The target is a bacterial BrnT family toxin.

Target sequence: MPAIFDEIEWDQGNRDKCGKHGVSVDEIEYALRGLPLIVEDPSHSTQEQRFRAIGRNEAGRPIFVVFTVRQRGERFLARPLSARYMHSKEVRFYEQDQA

Starting binder sequence: QSPSALSVFFELYQVIIRKGDPEAYRIAYRKIRKKLKKSNSPKAIKMMALLDQFMVEMMNASPDEQRKIMKKYMRLMYKLDKEDDDDDDDQ

Computed backbone of the complex, before any changes:
Amino acid sequence: MPAIFDEIEWDQGNRDKCGKHGVSVDEIEYALRGLPLIVEDPSHSTQEQRFRAIGRNEAGRPIFVVFTVRQRGERFLARPLSARYMHSKEVRFYEQDQA
Amino acid sequence: QSPSALSVFFELYQVIIRKGDPEAYRIAYRKIRKKLKKSNSPKAIKMMALLDQFMVEMMNASPDEQRKIMKKYMRLMYKLDKEDDDDDDDQ
Repeated sequence: MPAIFDEIEWDQGNRDKCGKHGVSVDEIEYALRGLPLIVEDPSHSTQEQRFRAIGRNEAGRPIFVVFTVRQRGERFLARPLSARYMHSKEVRFYEQDQA
Repeated sequence: QSPSALSVFFELYQVIIRKGDPEAYRIAYRKIRKKLKKSNSPKAIKMMALLDQFMVEMMNASPDEQRKIMKKYMRLMYKLDKEDDDDDDDQ
């Protein structure tokens, strides 16, 4: 596991929100552990900082995950807030800046 | 708005892991350093110092050590963002 996070944090609230668009917990975890592209998400800048992860499920399907970073003692966790599948045009947009 | 230290770390992180070597870190750092110099804030100066140290440690490390170094610097950047928040909220 190449994770820079110690684990992925789940509770009832974020499980419900992340499931709204049909992406499973397992798919989200695979995407976050698979060394995703990570960029800042500007949508709630005055509260807890958020990030966008562009990763893939085990089948290679691209997944967009909004998450935040939490610290619990010495452990750093990714806490997913929402997840959805991505259109291929959208993936190219994110990957194009990094090529 | 000033970029967060944690977001800057993730920018470097993903370039390193996509390219798989310390040279990718050096290239990405030049790009990020240009952004930080435009800001020229005390936080940006601290960020550049930490990123210079990160580069040195990564270039001298085995793959197993590199994962530990990445976690170390993620923590340092997170802490730097928290210090900035504390300064704004309640002196």

All structures and binding outcomes described here are computed predictions, not measurements.

## Round 1

The binder receives alanine in place of Arg18 in helix 1 and, in helix 4, glycine in place of Lys71, tryptophan in place of Met74 and asparagine in place of Asp81. Lys71 packs against target Ile4 and forms a salt bridge with target Asp6, while Met74 meets the target's Ile4, Phe5 and Phe76. Arg18 and Asp81 only graze the target.

With these substitutions, predicted binding is far worse, and no reliable pose emerges. Losing the salt bridge or crowding position 74 could be responsible. The starting sequence remains the working design.

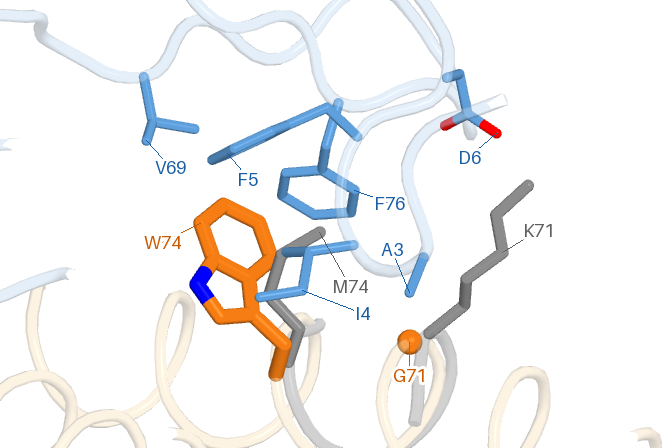
Tryptophan in place of Met74 and glycine in place of Lys71 near target Ile4, Asp6 and Phe76, with old side chains gray, new ones orange and target residues blue. Each close-up shows one of several predicted models, with close polar atoms joined by dashes; a bond that most other predictions lack is treated as absent in the text.

## Round 2

This variant has glycine in place of Gln14, leucine in place of Ile17, glutamate in place of Arg18 and glutamine in place of Met74. In helix 1, Gln14 hydrogen-bonds to the backbone of target Ile38, and Ile17 touches target Leu35.

Its predicted grip is far looser, with no dependable placement. Removing the side chain at 14 and making 74 polar are both plausible causes.

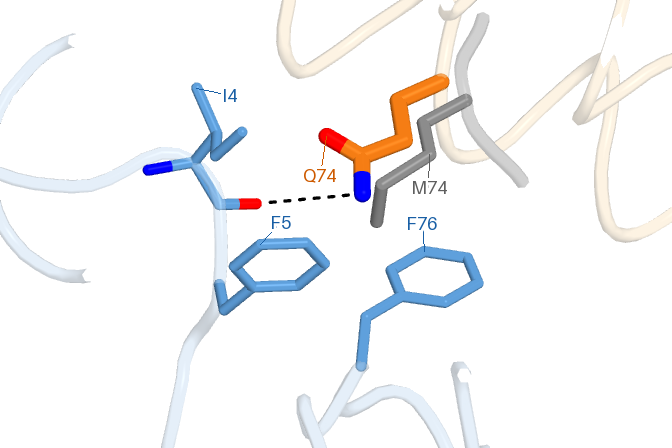
Glutamine in place of Met74, beside target Ile4, Phe5 and Phe76.

## Round 3

The substitutions are arginine in place of Ser4, phenylalanine in place of both Leu6 and Met74, and aspartate in place of Arg75. Ser4, in a loop, hydrogen-bonds to target Gln49, Leu6 contacts target Phe51 and Val69, and Arg75 pairs with target Glu74.

Introducing them sharply decreases predicted affinity and leaves the pose uncertain. The new aspartate may repel target Glu74, although its effect is not isolated.

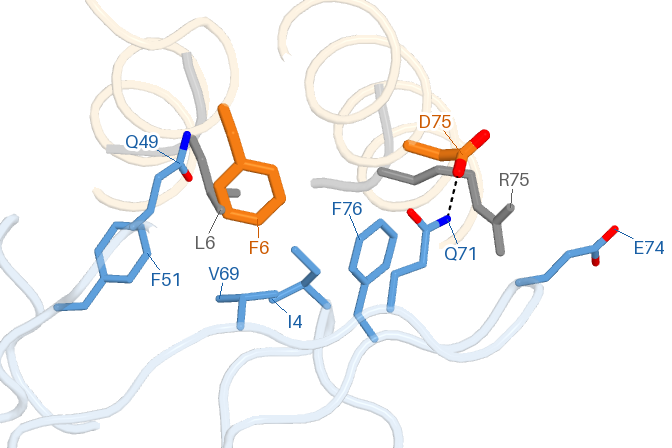
Phenylalanine in place of Leu6 and aspartate in place of Arg75, with target Phe51, Val69, Glu74 and Phe76.

## Round 4

The sole substitution is glycine in place of Phe10, whose ring extends from helix 1 to the target's Ile4, Ile38 and Phe51.

If it were made, binding would be expected to suffer severely. No convincing complex forms, probably because glycine leaves this hydrophobic patch uncovered and may also weaken the helix.

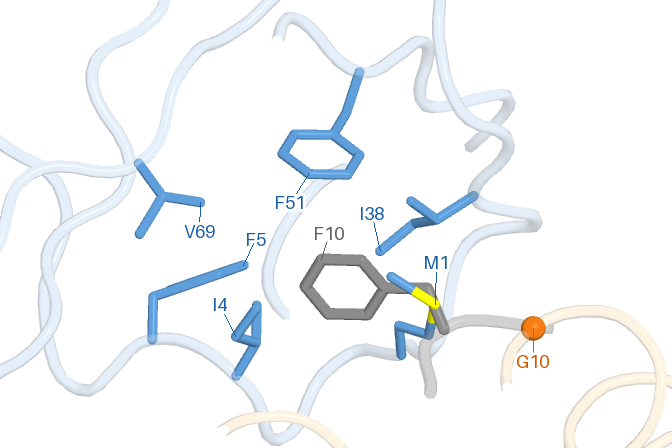
Glycine in place of Phe10, facing target Ile4, Ile38 and Phe51.

## Round 5

The binder takes asparagine in place of Gln14, which lies against target Leu37 and Ile38 and hydrogen-bonds to the latter's backbone.

Per the model, binding moves sharply upward, and this becomes the working design. Asn14 keeps the hydrogen bond and the contact with target Leu37 but no longer packs against Ile38. The shorter amide may make the same bond with less flexibility to lose, though the contacts do not explain so large a gain.

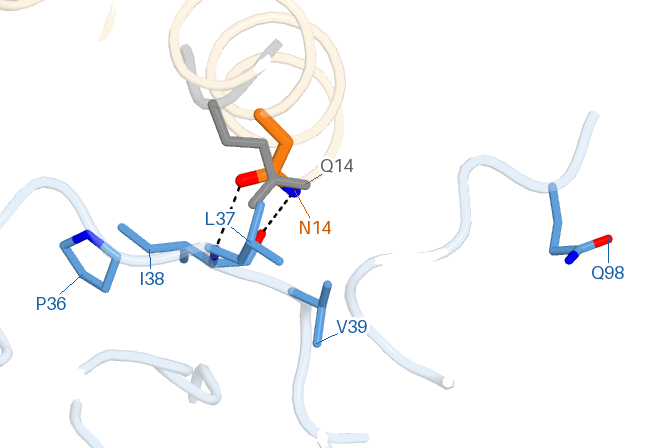
Asparagine in place of Gln14, beside target Leu37 and Ile38.

## Round 6

This round puts alanine in place of Asp89, a helix 4 residue with no persistent target contact.

The substitution pushes predicted binding essentially nowhere, consistent with Ala89 also lying off the interface. It is not retained.

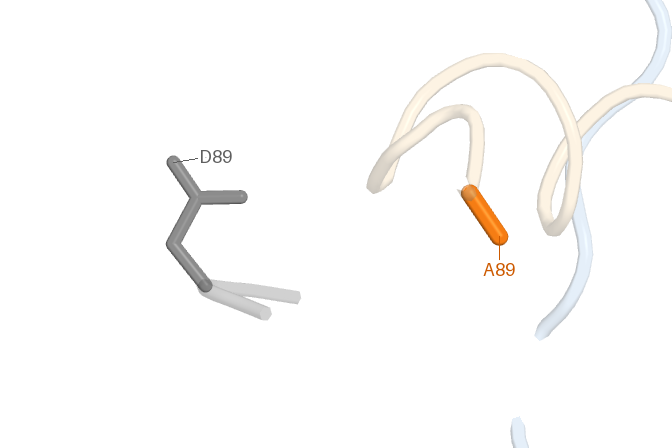
Alanine in place of Asp89, with the old binder overlaid on the new pose and no target residue near enough to draw.

## Round 7

The variant carries glutamate in place of Lys31 (helix 2), arginine in place of Met74, lysine in place of Tyr78 and glutamate in place of Asp81. Met74 contacts target Ile4 and Phe5, and Tyr78, in helix 4, covers target Val69, Gln71 and Phe76. The others make only glancing contact.

With these in place, the binder is predicted to bind far worse. Arg74 reaches only target Phe76, and Lys78 only target Gln71. Charged side chains probably suit this largely nonpolar surface poorly, and added packing from helix 1 does not compensate.

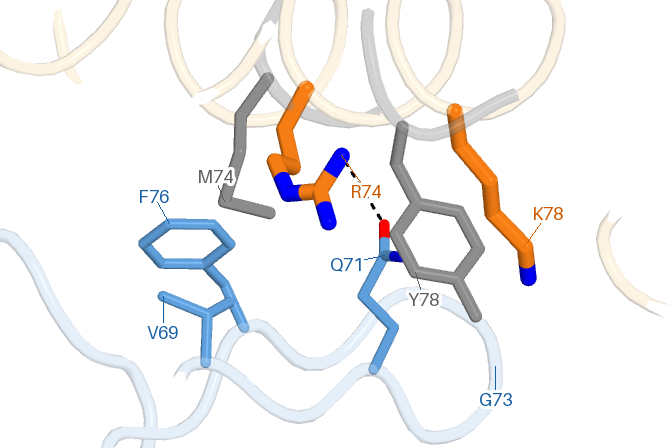
Arginine in place of Met74 and lysine in place of Tyr78 near target Gln71 and Phe76, with the old binder overlaid on the new pose.

## Round 8

The binder receives phenylalanine in place of Tyr13, tyrosine in place of Arg18, methionine in place of Arg67 and glutamine in place of Arg75. Tyr13 contacts target Ile4, Leu35 and Ile38 and hydrogen-bonds to the backbone of target Pro36. Arg18 touches target Leu37, Arg67 brushes target Leu35, and Arg75 now pairs with target Asp6.

The modelled grip is about as tight as before, and the working design stands. The hydrogen bond and salt bridge disappear, while Tyr18 adds packing against target Glu95 and Gln98, and Met67 against target Pro2 and Leu35. Gains and losses may cancel.

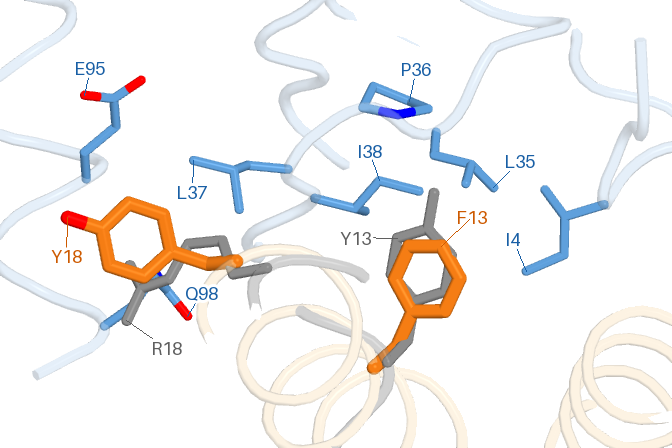
Phenylalanine in place of Tyr13 and tyrosine in place of Arg18, with target Pro36, Leu37, Ile38 and Glu95.

## Round 9

The substitutions are alanine in place of Ser4, asparagine in place of Phe10, glycine in place of Arg18 and glutamine in place of Tyr78. The original residues contact the target around Gln49, Phe51, Leu37 and Phe76, respectively.

Introducing them greatly decreases computed affinity, and the binder finds no well-defined position. Exchanging aromatic rings for amides on both interface helices probably removes too much hydrophobic packing.

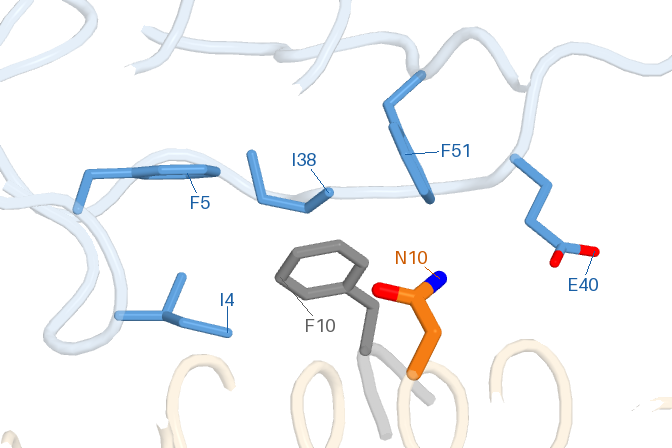
Asparagine in place of Phe10, near target Ile4, Ile38 and Phe51.

## Round 10

This variant has valine in place of Ser7, glutamine in place of Arg18, tyrosine in place of Gln66 and phenylalanine in place of Met74. Ser7 hydrogen-bonds to target Glu40, Arg18 touches target Leu37, and Met74 meets target Ile4 and Phe5. Gln66 has no stable contact.

Were these made, binding would be expected to improve, and all are carried forward. Phe74 extends the packing to target Val69 and Phe76, and Val7 rests against target Glu40. Gln18 hydrogen-bonds to the backbone of target Glu95, and Asn14 to target Gln98, while Tyr66 stays off the interface. Fuller hydrophobic coverage and the new bonds may both contribute.

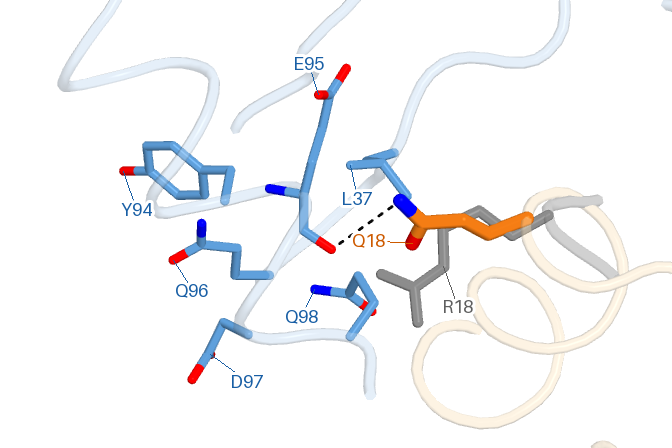
Glutamine in place of Arg18, near target Leu37, Glu95 and Gln98.

## Round 11

The binder takes leucine in place of Phe10, which still contacts target Ile4, Ile38 and Phe51.

Modelled binding moves neither up nor down appreciably, and Phe10 is kept. Leu10 holds target Ile38 and Phe51 but not Ile4, and binder Phe74 loses target Phe76. Given the glycine result, position 10 appears to need hydrophobic bulk more than aromaticity.

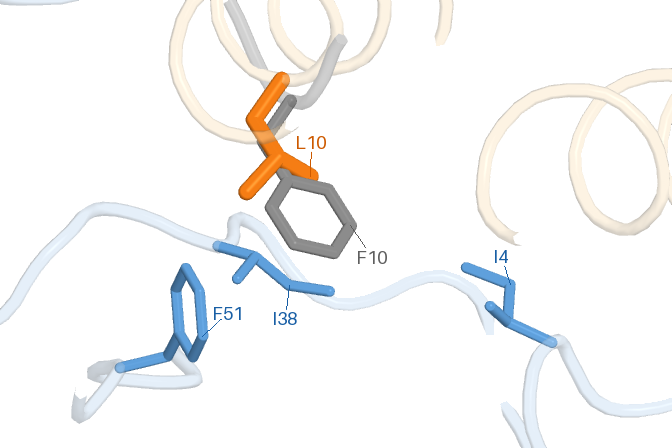
Leucine in place of Phe10, against target Ile4, Ile38 and Phe51.

## Round 12

The variant carries leucine in place of Tyr13, threonine in place of Gln18, isoleucine in place of Tyr78 and glycine in place of Asp81. Tyr13 and Gln18 bond to the target backbone at Pro36 and Glu95, respectively. Tyr78 covers target Val69, Gln71 and Phe76, and Asp81 grazes target Gln49.

Together they push predicted binding steeply downward. The pose shifts, those backbone bonds vanish along with Asn14's bond to target Ile38, and Ile78 retains only target Phe76. The smaller side chains may be unable to hold the helices in register.

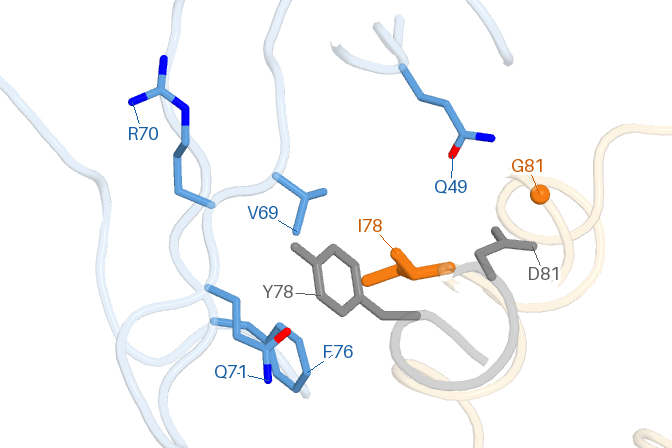
Isoleucine in place of Tyr78 and glycine in place of Asp81, with target Gln49, Val69, Gln71 and Phe76.

## Round 13

The only substitution is glutamine in place of Phe74, which sits among the target's Ile4, Phe5, Val69 and Phe76.

With glutamine there, predicted binding is worse. Gln74 merely brushes target Ile4 and Phe5, and binder Phe10 loses target Ile4. This isolated change suggests that the pocket prefers a nonpolar occupant to a flexible amide.

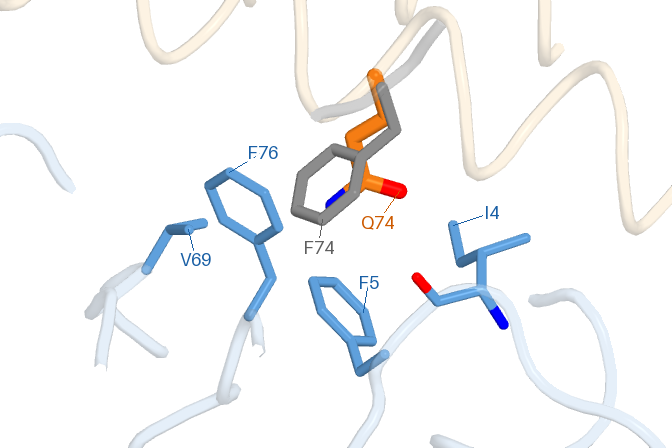
Glutamine in place of Phe74, among target Ile4, Phe5, Val69 and Phe76.

## Round 14

This round puts glutamine in place of Lys82, which lies in helix 4 without a lasting target contact.

The predicted grip is essentially no tighter or looser. Gln82 does not engage the target either, which probably explains the result, and the lysine stays.

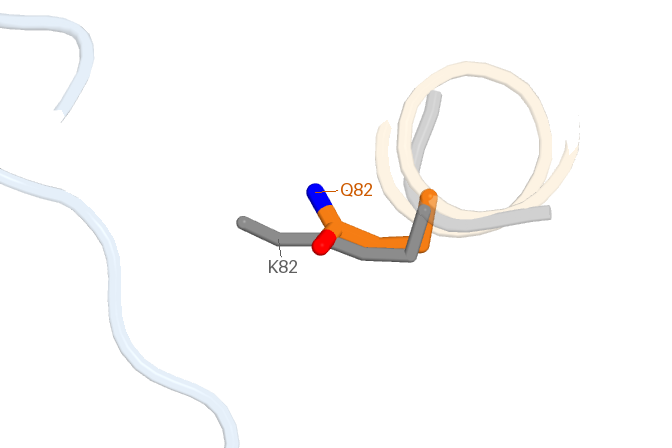
Glutamine in place of Lys82, with no target residue close enough to show.

## Round 15

The binder receives asparagine in place of Phe10, alanine in place of Val15, tryptophan in place of Phe74 and alanine in place of Arg75. Both phenylalanines pack around target Ile4, Val15 skims target Gln98, and Arg75 pairs with target Asp6.

Introducing this set greatly lowers predicted affinity. Asn10 keeps only target Ile38, and Trp74 misses target Phe5 and Phe76. The salt bridge and hydrogen bonds from binder Ser4, Asn14 and Gln18 are lost, although the Ala15 backbone bonds to target Gln98. Poorer hydrophobic fit is a likely contributor.

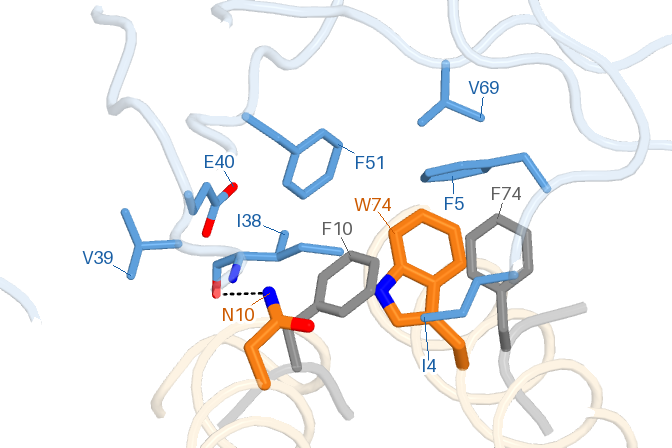
Tryptophan in place of Phe74 and asparagine in place of Phe10, with target Ile4, Ile38, Phe51 and Val69.

## Round 16

The substitutions are glutamine in place of Met47, valine in place of Arg67, arginine in place of Lys71 and lysine in place of Arg75. Met47, in helix 3, is off the interface, Arg67 touches target Pro2, and Lys71 and Arg75 both pair with target Asp6.

If they were made, binding would be expected to strengthen, so this becomes the working design. Both salt bridges persist, Val67 still meets target Pro2, and Gln47 makes no stable contact. Arg71 adds packing and a backbone hydrogen bond at target Ala3, while Phe10 loses target Ile4. Arginine's broader bonding reach may explain the gain, but it is not tested alone.

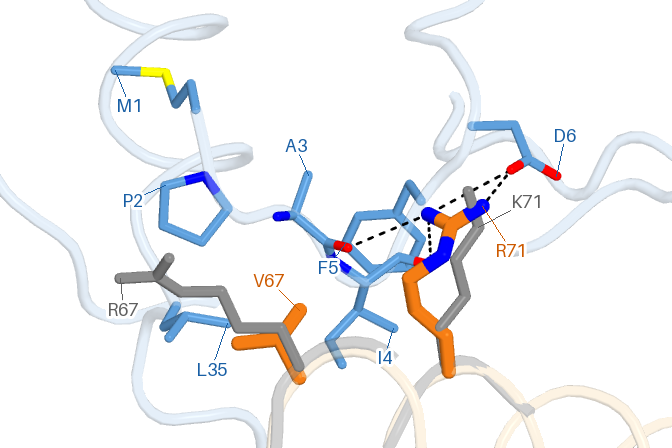
Arginine in place of Lys71 and valine in place of Arg67, beside target Pro2, Ala3, Ile4 and Asp6.

## Round 17

This variant has isoleucine in place of each of Tyr13, Asn14 and Lys31, and arginine in place of Phe74. Tyr13 and Asn14 bond to the target backbone at Pro36 and Ile38, Lys31 grazes target Ala99, and Phe74 fills the hydrophobic pocket.

Per the model, binding falls far below that of the working design. The pose shifts, with Ile13 and Ile14 meeting target Ile4 and forming no hydrogen bonds. Arg74 pairs with target Asp6 and bonds to the nearby backbone, while Arg71 loses its bond to target Ala3. The new polar contacts apparently cannot replace the lost anchoring.

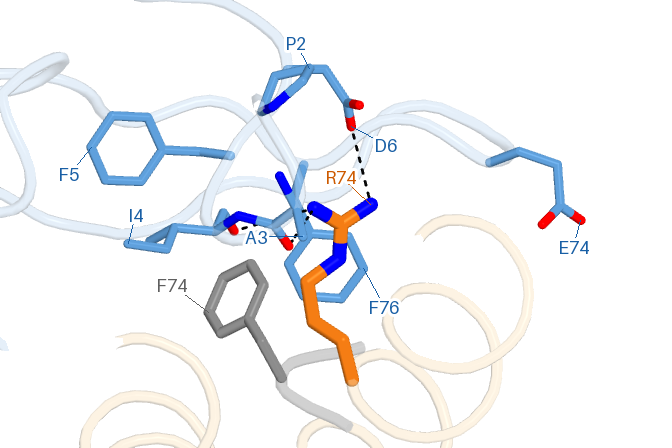
Arginine in place of Phe74, near target Ala3, Ile4, Asp6 and Phe76.

## Round 18

The binder takes tryptophan in place of Asn14, arginine in place of Lys31, glutamine in place of Arg71 and aspartate in place of Lys75. Asn14 sits against target Leu37 and the Ile38 backbone, Lys31 is peripheral, and Arg71 and Lys75 pair with target Asp6.

These push predicted binding far downward, leaving no trustworthy pose. Tryptophan may be too bulky at 14, and target Asp6 would face a like charge where it had positive partners.

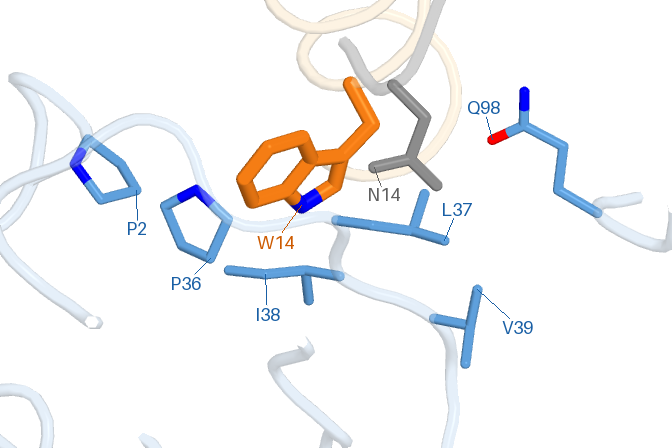
Tryptophan in place of Asn14, near target Pro36, Leu37 and Ile38.

## Round 19

The variant carries alanine in place of Tyr13, methionine in place of Ile17, valine in place of Phe74 and tryptophan in place of Tyr78. Tyr13 and Ile17 line the target's Leu35 to Ile38 segment, while Phe74 and Tyr78 share target Val69 and Phe76.

With these in place, modelled binding is far worse. Ala13 loses contact, Met17 keeps only target Leu35, and Val74 only target Ile4, whereas Trp78 preserves the tyrosine's partners. Lost bulk at 13 and 74 is therefore the likelier cause.

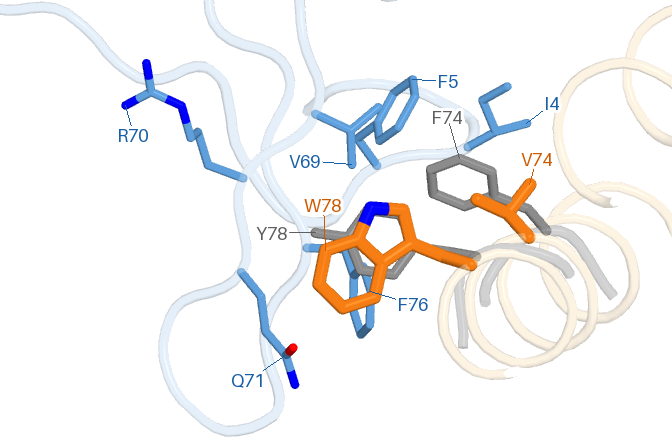
Tryptophan in place of Tyr78 and valine in place of Phe74, with target Ile4, Val69, Gln71 and Phe76.

## Final design and target preferences

The best design comes from round 16, combines the substitutions of rounds 5, 10 and 16, and is predicted to bind far better than the start.

Final sequence: QSPSALVVFFELYNVIIQKGDPEAYRIAYRKIRKKLKKSNSPKAIKQMALLDQFMVEMMNASPDEYVKIMRKYFKLMYKLDKEDDDDDDDQ

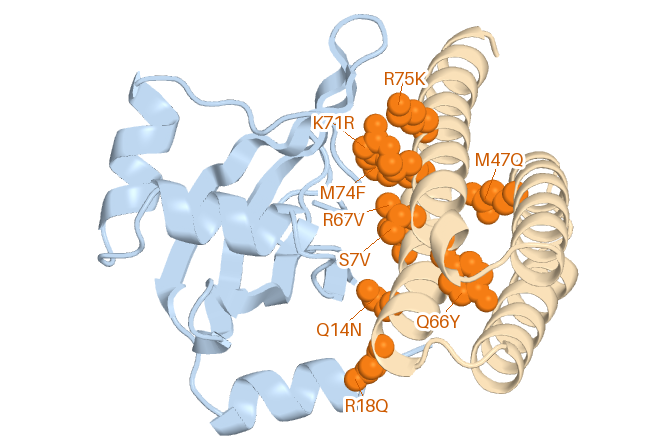
The final complex, with the target pale blue, the binder pale orange and side chains that differ from the start as orange spheres.

The predictions favor a hydrophobic face built from binder helices 1 and 4. Phenylalanine or leucine at 10 covers target Ile38 and Phe51, phenylalanine at 74 fits among target Ile4, Phe5, Val69 and Phe76, and tyrosine at 78 spans target Val69, Gln71 and Phe76.

Around this core, they favor side chains that hydrogen-bond to the target backbone: most clearly asparagine at 14, and also tyrosine at 13, glutamine at 18 and arginine at 71. Positive residues at 71 and 75 complement target Asp6, although one variant tolerates glutamine at 75 alongside phenylalanine at 13. The changes tried at 82 and 89 matter little.

The predictions disfavor glycine at 10 and glutamine at 74. Combined substitutions also argue, less directly, against asparagine at 10, nonaromatic residues at 13 or 78, loss of the amide at 14, arginine, valine or tryptophan at 74, and aspartate at 75.